Scientist: The target is the ribosome assembly RNA-binding protein YhbY, from Pseudomonadota.

Target sequence: MDMNTKQIKHLKSLGHKLNPIVTVGQHGMKESINNELEIALDYHQLVKLKVSVGDRDARDALVQQIVETHKVLLVQRVGNIALLYRKNKNKPSVFEVSV

Starting minibinder: SYPEVVELFAEAMRRIREKFEEQDLNDREERLLDQILEKPISVFRKVRDDEALARFFRRAIRGAEEYPTVEEYFRFINQ

Predicted complex (target, then binder):
């Protein structure tokens, strides 16, 4: 998924206002968490995830696993928070400028 | 747009995990918890009526406070 600099900046701006809707805890990525994340991505396209596991290396590895598994763009990473984007072709674009 | 429904879904999943994932579960109870966690997901994917979804998720949240064991919750959520 290729995004230009203006699109990335726009996603970060939209994401700033979001609260995390999915939390990955000490039990890591189980089937139900993967399914929960898929629902959130399909519904919102731009999703804030909280990763509350282990040390920084464990959190980094888990975020990378999520990016690969769910085919998402990692828009921004700040501490325990990852901002994820995936277009849903059945939903209006998050980039649609008000007309 | 149904932000309330998605928020209720997320809250239901959180409450179920908080209640049961910290317990010392045997293998059978672990399998039941997996099925319990898949139930709200299945309902959210299959049910199109937002009011029905909201009622289900609120019921699932309340059940997490009412039923102390995985087996009791499993029976409850599948009624």
């Amino acid at each position: 998924m290729d995004m230009n600099t203006k699109q990335i900046k726009h996603l970060k701006s939209l994401g700033h206002k979001l609260n995390p809707i999915v939390t990955v805890g000490q039990h890591g990525m189980k089937e139900s968490i993967n399914n929960e994340l898929e629902i959130a991505l399909d519904y919102h396209q731009l999703v804030k995830l909280k990763v509350s596991v282990g040390d920084r290396d464990a959190r980094d590895a888990l975020v990378q696993q999520i990016v690969e598994t769910h085919k998402v763009l990692l828009v921004q990473r700040v501490g325990n928070i990852a901002l994820l984007y995936r277009k849903n072709k059945n939903k209006p674009s998050v980039f649609e400028v008000s007309v | 747009s149904y932000p309330e429904v998605v928020e209720l879904f997320a809250e239901a999943m959180r409450r179920i995990r908080e209640k049961f994932e910290e317990q010392d579960l045997n293998d059978r109870e672990e399998r039941l918890l997996d099925q319990i966690l898949e139930k709200p997901i299945s309902v959210f994917r299959k049910v199109r009526d937002d009011e029905a979804l909201a009622r289900f998720f609120r019921r699932a949240i309340r059940g997490a406070e009412e039923y102390p064991t995985v087996e009791e919750y499993f029976r409850f959520i599948n009624q």

Colleague: All structures and outcomes here are computed predictions, so experiments might show something different.

Scientist: The binder's Asp34, on helix 2, only grazes target Lys30. Would you expect Asp34 to Glu to help engagement?

Colleague: Yes, it is predicted to help, and this variant becomes the current lead. Glu34 rests against target Lys30 and Ser32 and hydrogen-bonds to Ser32, including its backbone. The extra methylene probably brings the carboxylate within reach.

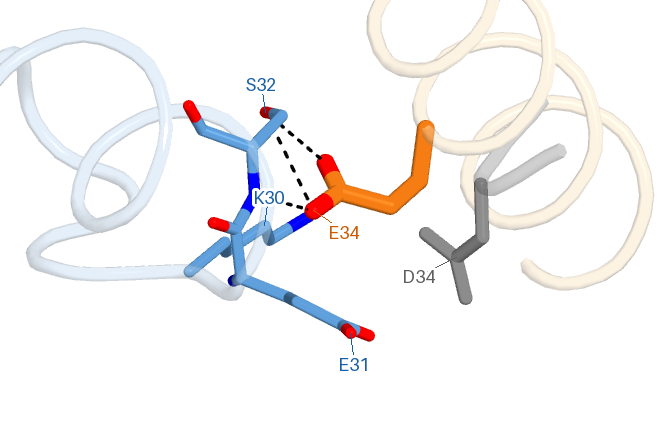
Asp34 to Glu, with the old side chain gray, the new one orange, and target Lys30, Glu31 and Ser32 blue. The close-ups each come from a single predicted structure, whose polar contacts are dashed; some don't hold up in repeat predictions, and the text doesn't count them.

Scientist: Binder Ile41, on helix 2, lies against target Ser32, Asn35 and Ile39. Is Ile41 to Val a gain, a loss or neutral?

Colleague: A predicted loss. Valine keeps only the Asn35 contact, suggesting that it is too short to fill this space.

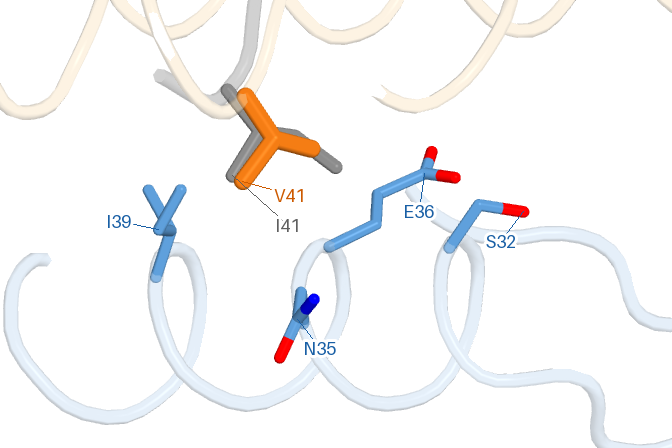
Ile41 to Val beside target Ser32, Asn35, Glu36 and Ile39.

Scientist: Binder Met13 touches target Glu36, and binder Phe44 meets target Ile39 and Tyr43. Where does Met13 to Tyr with Phe44 to Trp stand?

Colleague: Far behind the current lead in predicted binding. No reliable pose emerges. Both replacements add bulk and might crowd the interface, but neither can be singled out.

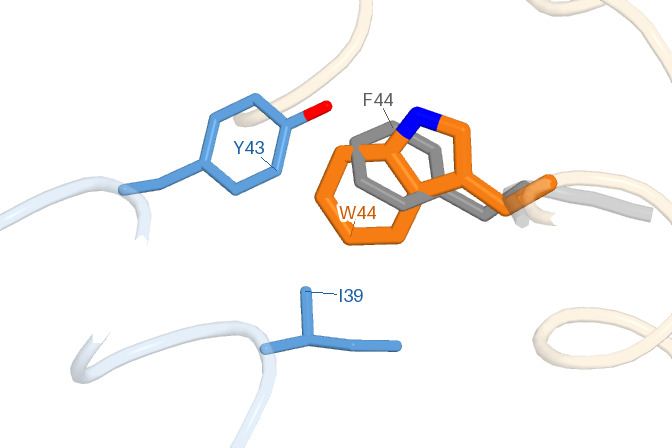
Phe44 to Trp, overlaid on the earlier design's pose, with target Ile39 and Tyr43.

Scientist: Binder Arg45, on helix 2, contacts target Asn35. Does Arg45 to Leu make a tighter or looser binder?

Colleague: Much looser, by prediction. The binder cannot be placed with confidence, so contacts offer no explanation. Leucine may be a poor neighbor for the polar asparagine.

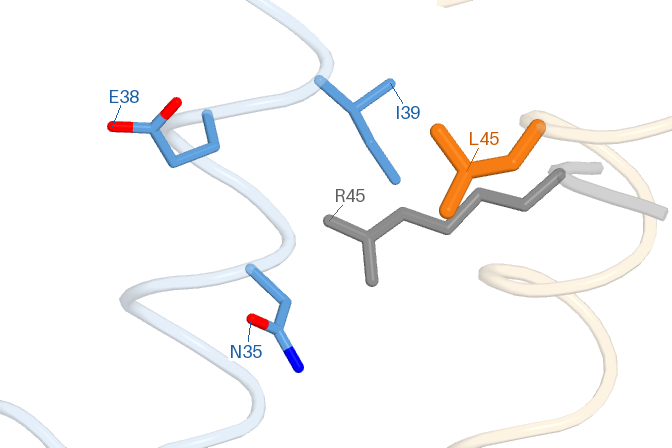
Arg45 to Leu with target Asn35, Glu38 and Ile39.

Scientist: Binder Ala10, on helix 1, has no lasting target contact. Can Ala10 to Phe be regarded as beneficial?

Colleague: Yes, the predicted benefit is large, making this the current lead. The ring reaches target Ile21, Glu36, Ile39 and Ala40. It probably buries a largely hydrophobic patch that alanine leaves open, outweighing contacts lost by binder Val6 and Phe9.

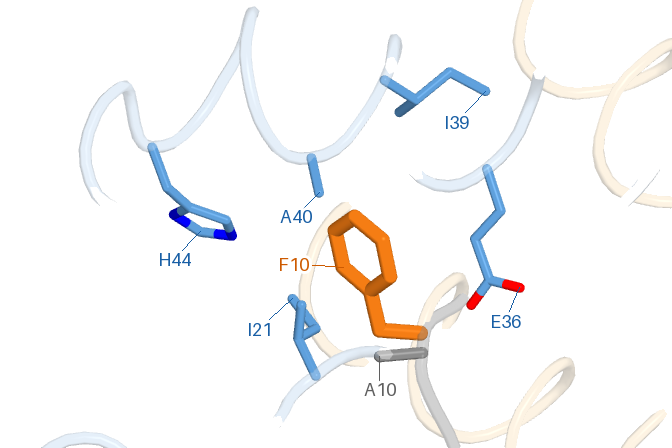
Ala10 to Phe among target Ile21, Glu36, Ile39, Ala40 and His44.

Scientist: Binder Phe9 touches target Ile39, while binder Ile41 spans target Ser32, Asn35, Glu36 and Ile39. Should Phe9 to His with Ile41 to Tyr help?

Colleague: No, the pair is expected to hinder engagement severely. His9 still meets Ile39, but Tyr41 keeps only Asn35 and Ile39, and binder Glu34 and Leu37 lose contacts with target Ser32. Tyrosine's bulk, histidine's polarity or both could be responsible.

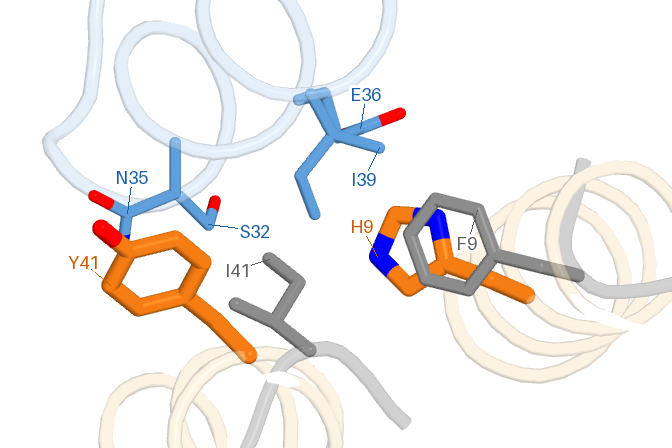
Ile41 to Tyr and Phe9 to His with target Ser32, Asn35, Glu36 and Ile39.

Scientist: Binder Phe10 covers that hydrophobic patch, and binder Glu30 forms a salt bridge with target Lys30. How would you label Phe10 to Ile with Glu30 to Asp?

Colleague: A computed loss. Asp30 preserves the bridge, whereas Ile10 reaches only target Ile21. Reduced coverage is a plausible cause, though the two replacements are not separated.

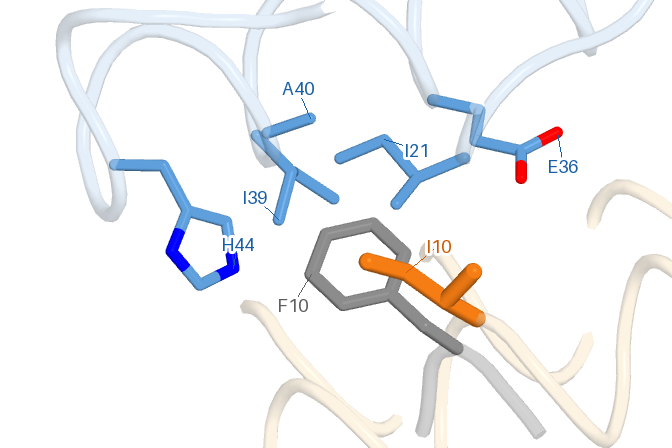
Phe10 to Ile among target Ile21, Glu36, Ile39 and Ala40.

Scientist: With binder Phe10 on the patch and Glu34 hydrogen-bonded to target Ser32, where does Phe10 to Asn with Glu34 to Leu stand?

Colleague: Far behind in the predictions, with no dependable pose. Asparagine would put a polar group on a greasy surface, and leucine's side chain cannot hydrogen-bond, so either could contribute.

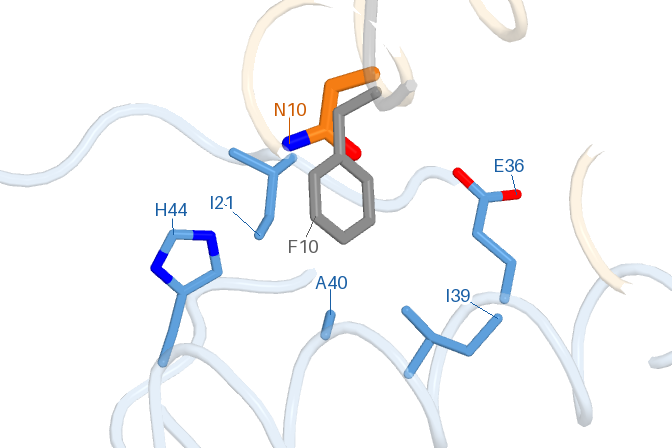
Phe10 to Asn with target Ile21, Glu36, Ile39 and Ala40.

Scientist: Binder Glu38 hydrogen-bonds to target Asn35 and the Ser32 backbone, near the like-charged Glu31. Is Glu38 to Asp, with Phe10 to Ala at the patch, tighter or looser?

Colleague: Looser, as modelled. Ala10 makes no lasting contact and Asp38 merely brushes Asn35. Both side chains seem too short for their former partners.

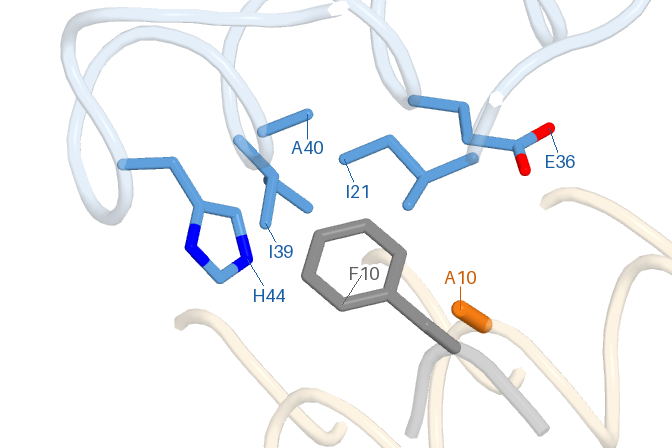
Phe10 to Ala with target Ile21, Glu36, Ile39 and Ala40.

Scientist: Binder Phe44, on helix 2, leans on target Ile39 and Tyr43. Is Phe44 to Leu beneficial?

Colleague: No, it is predicted to be inconsequential, so the current lead stays. Leucine retains the Ile39 contact, which may be all this position needs.

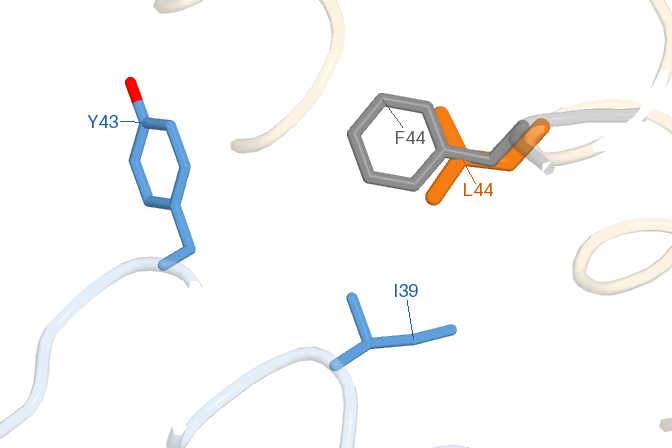
Phe44 to Leu beside target Ile39 and Tyr43.

Scientist: Binder Phe9 meets target Ile39, and binder Glu30 pairs with target Lys30. Would Phe9 to Met with Glu30 to Ile help?

Colleague: No, I would expect them to hinder binding. Met9 still touches Ile39, while Ile30 trades the salt bridge for contact with target His27. Losing either the ring or the charge could matter.

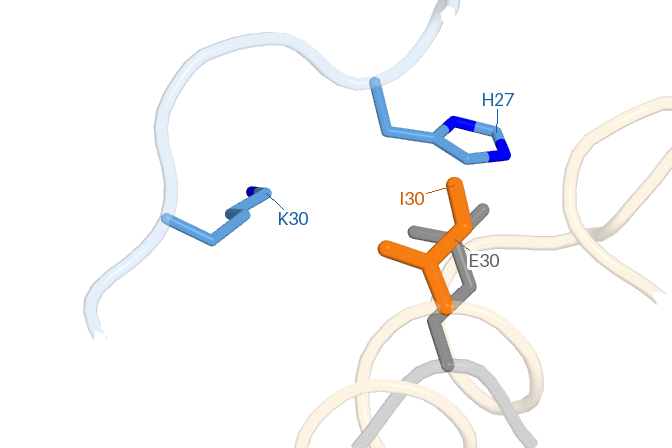
Glu30 to Ile near target His27 and Lys30.

Scientist: Binder Pro68 sits in a loop without a steady target partner. Is Pro68 to Gly a gain, a loss or neutral?

Colleague: Neutral in the predictions, and it is not kept. Glycine also stays off the target, which probably explains the indifference.

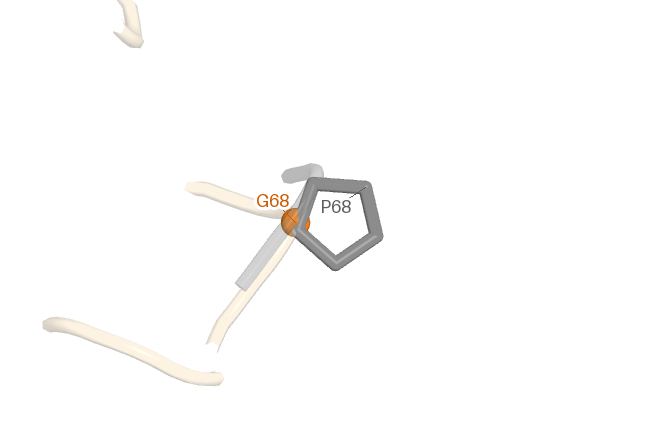
Pro68 to Gly, with no target residue near enough to draw.

Scientist: Binder Tyr2 touches target Tyr43, and binder Arg45 touches target Asn35. Where does Tyr2 to Leu with Arg45 to His stand?

Colleague: About level in predicted binding, so the current lead holds. Leu2 keeps Tyr43, and His45 meets target Ile39. Position 45 may accept polar histidine more readily than leucine, although the paired replacements could offset each other.

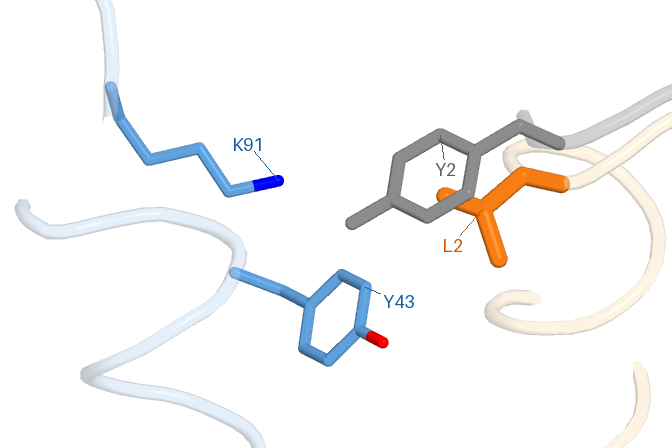
Tyr2 to Leu near target Tyr43 and Lys91.

Scientist: Binder Tyr2 and Val6, on helix 1, both contact target Tyr43. Is Tyr2 to Arg with Val6 to Met tighter or looser?

Colleague: Tighter by prediction, and both enter the current lead. Met6 lies against Tyr43, while Arg2 only skims it. Flexible methionine might fit the ring better, but the contacts do not clearly explain the gain.

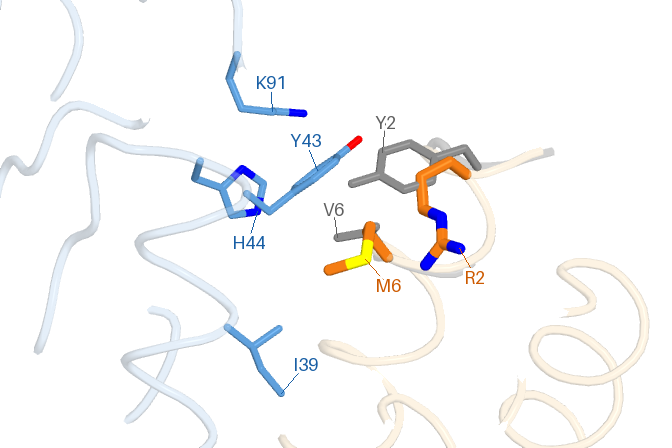
Val6 to Met and Tyr2 to Arg with target Ile39, Tyr43, His44 and Lys91.

Scientist: Binder Phe9 still rests on target Ile39. Can Phe9 to Met alone be considered beneficial?

Colleague: No, it is predicted to be strongly detrimental. Methionine also touches Ile39, but binder Phe10 loses target His44 and binder Arg45 loses target Asn35. The rigid, nonpolar ring may brace the surrounding interface.

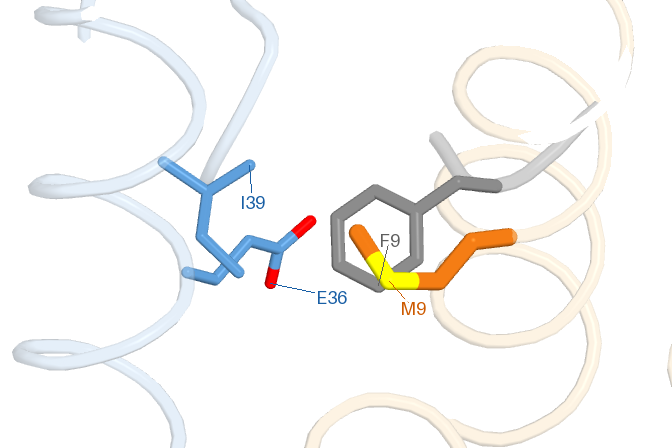
Phe9 to Met beside target Glu36 and Ile39.

Scientist: Binder Phe10 now contacts target Glu36, Ile39, Ala40 and His44, and binder Phe44 contacts Ile39. Would Phe10 to Tyr with Phe44 to Leu help?

Colleague: Yes, the pair is predicted to help and joins the current lead. Tyr10 meets target Ile21, Ala40 and His44, hydrogen-bonding to the histidine, while Leu44 keeps Ile39. Leu44 alone is neutral in an earlier background, which hints at a role for tyrosine without establishing it.

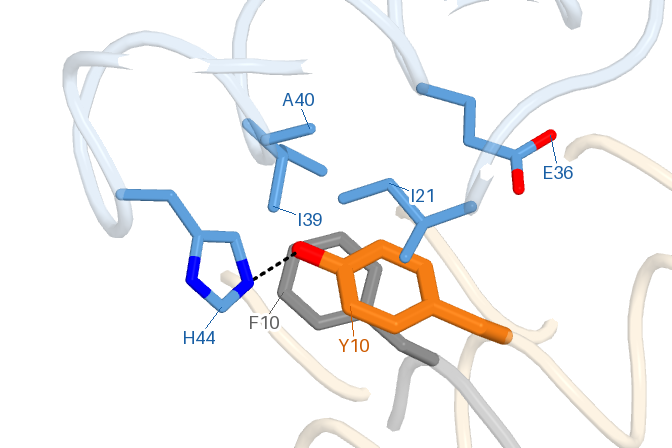
Phe10 to Tyr among target Ile21, Glu36, Ile39, Ala40 and His44.

Scientist: Binder Tyr10 has that bond to target His44, while binder Pro40, in helix 2, has no stable contact. How would you label Tyr10 to Phe with Pro40 to Val?

Colleague: Neutral as computed, so neither is kept. Phe10 touches target Ile39, Ala40 and His44 without the hydrogen bond, and Val40 finds no partner. The hydroxyl may be dispensable, unless valine compensates by suiting the helix better.

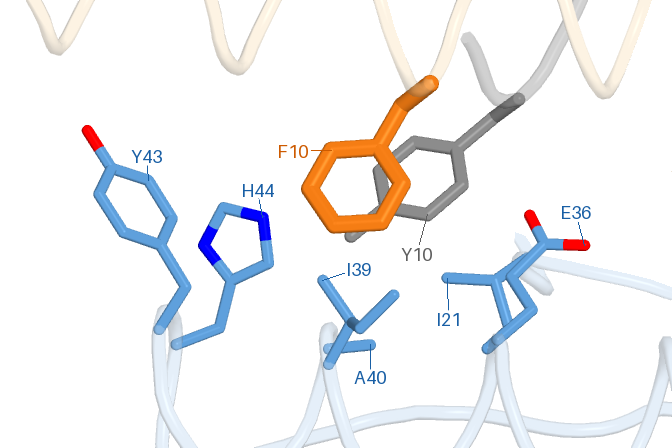
Tyr10 to Phe among target Ile21, Ile39, Ala40 and His44.

Scientist: Binder Arg17, on helix 1, touches target Ile33 and forms a salt bridge with Glu36. Where does Arg17 to Val stand?

Colleague: Predicted to be roughly level, leaving the current lead unchanged. Valine just grazes target Thr23, Gly25 and Ile33. New hydrogen bonds, from the binder's Phe20 backbone to target His27 and from binder Glu21 to the target's Gln26 backbone, may offset the lost bridge.

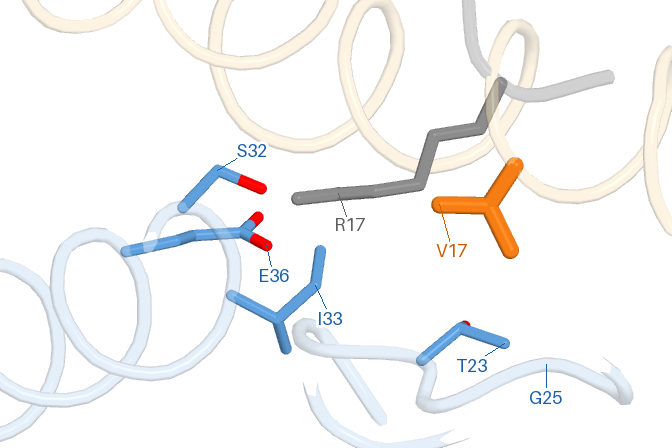
Arg17 to Val with target Thr23, Gly25, Ser32, Ile33 and Glu36.

Scientist: Binder Met13 lies against target Glu36, and binder Leu37 against target Ser32. Is Met13 to Tyr with Leu37 to Ser tighter or looser?

Colleague: Looser, according to the prediction. Tyr13 hydrogen-bonds to target Ser32 and the Ile33 backbone, but Ser37 hardly reaches Ser32. Binder Arg17 and Glu30 lose their salt bridges, and Glu34 its bond to the Ser32 backbone, so the new contacts seem to come at the expense of existing ones.

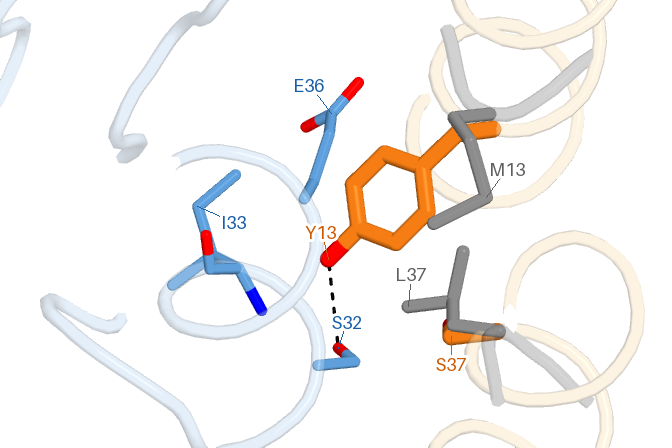
Met13 to Tyr and Leu37 to Ser with target Ser32, Ile33 and Glu36.

Scientist: Which design is best overall?

Colleague: The one carrying Tyr2 to Arg, Val6 to Met, Ala10 to Tyr, Asp34 to Glu and Phe44 to Leu. It is predicted to bind far better than the start, with a confidently modelled interface.

Its sequence: SRPEVMELFYEAMRRIREKFEEQDLNDREERLLEQILEKPISVLRKVRDDEALARFFRRAIRGAEEYPTVEEYFRFINQ

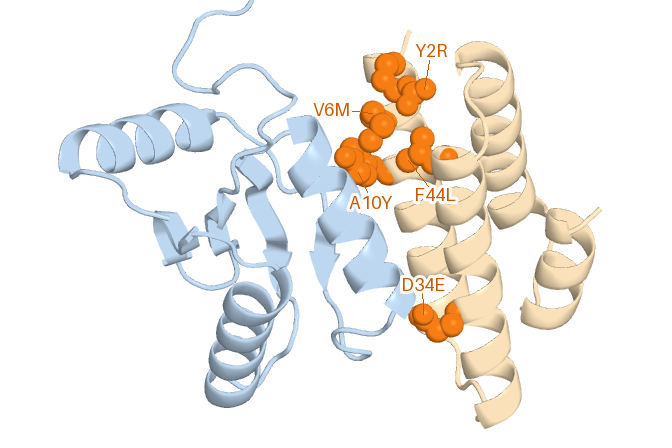
The final complex, with the target pale blue, the binder pale orange and side chains that differ from the start as orange spheres.

Scientist: What does this target want from a binder?

Colleague: On binder helix 1, the predictions favor Phe or Tyr at position 10, covering the target patch around Ile21, Ala40 and His44, and Phe at position 9 against target Ile39. Binder Arg2 and Met6 are favored as a pair beside target Tyr43.

On helix 2, they favor Glu34, long enough to hydrogen-bond to target Ser32, and Ile41, spanning target Ser32, Asn35 and Ile39. Binder position 44 accepts Leu or Phe, and positions 17 and 68 each tolerate the replacement tried. Binder Met13, Glu30, Leu37 and Glu38 seem worth keeping, though that evidence comes only from paired replacements.

The predictions argue against small or nonaromatic residues at binder position 10, Met at 9, Val at 41 and Leu at 45. More tentatively, they disfavor bulky tyrosine at 13 or 41, where it accompanies a disturbed polar network around target Ser32.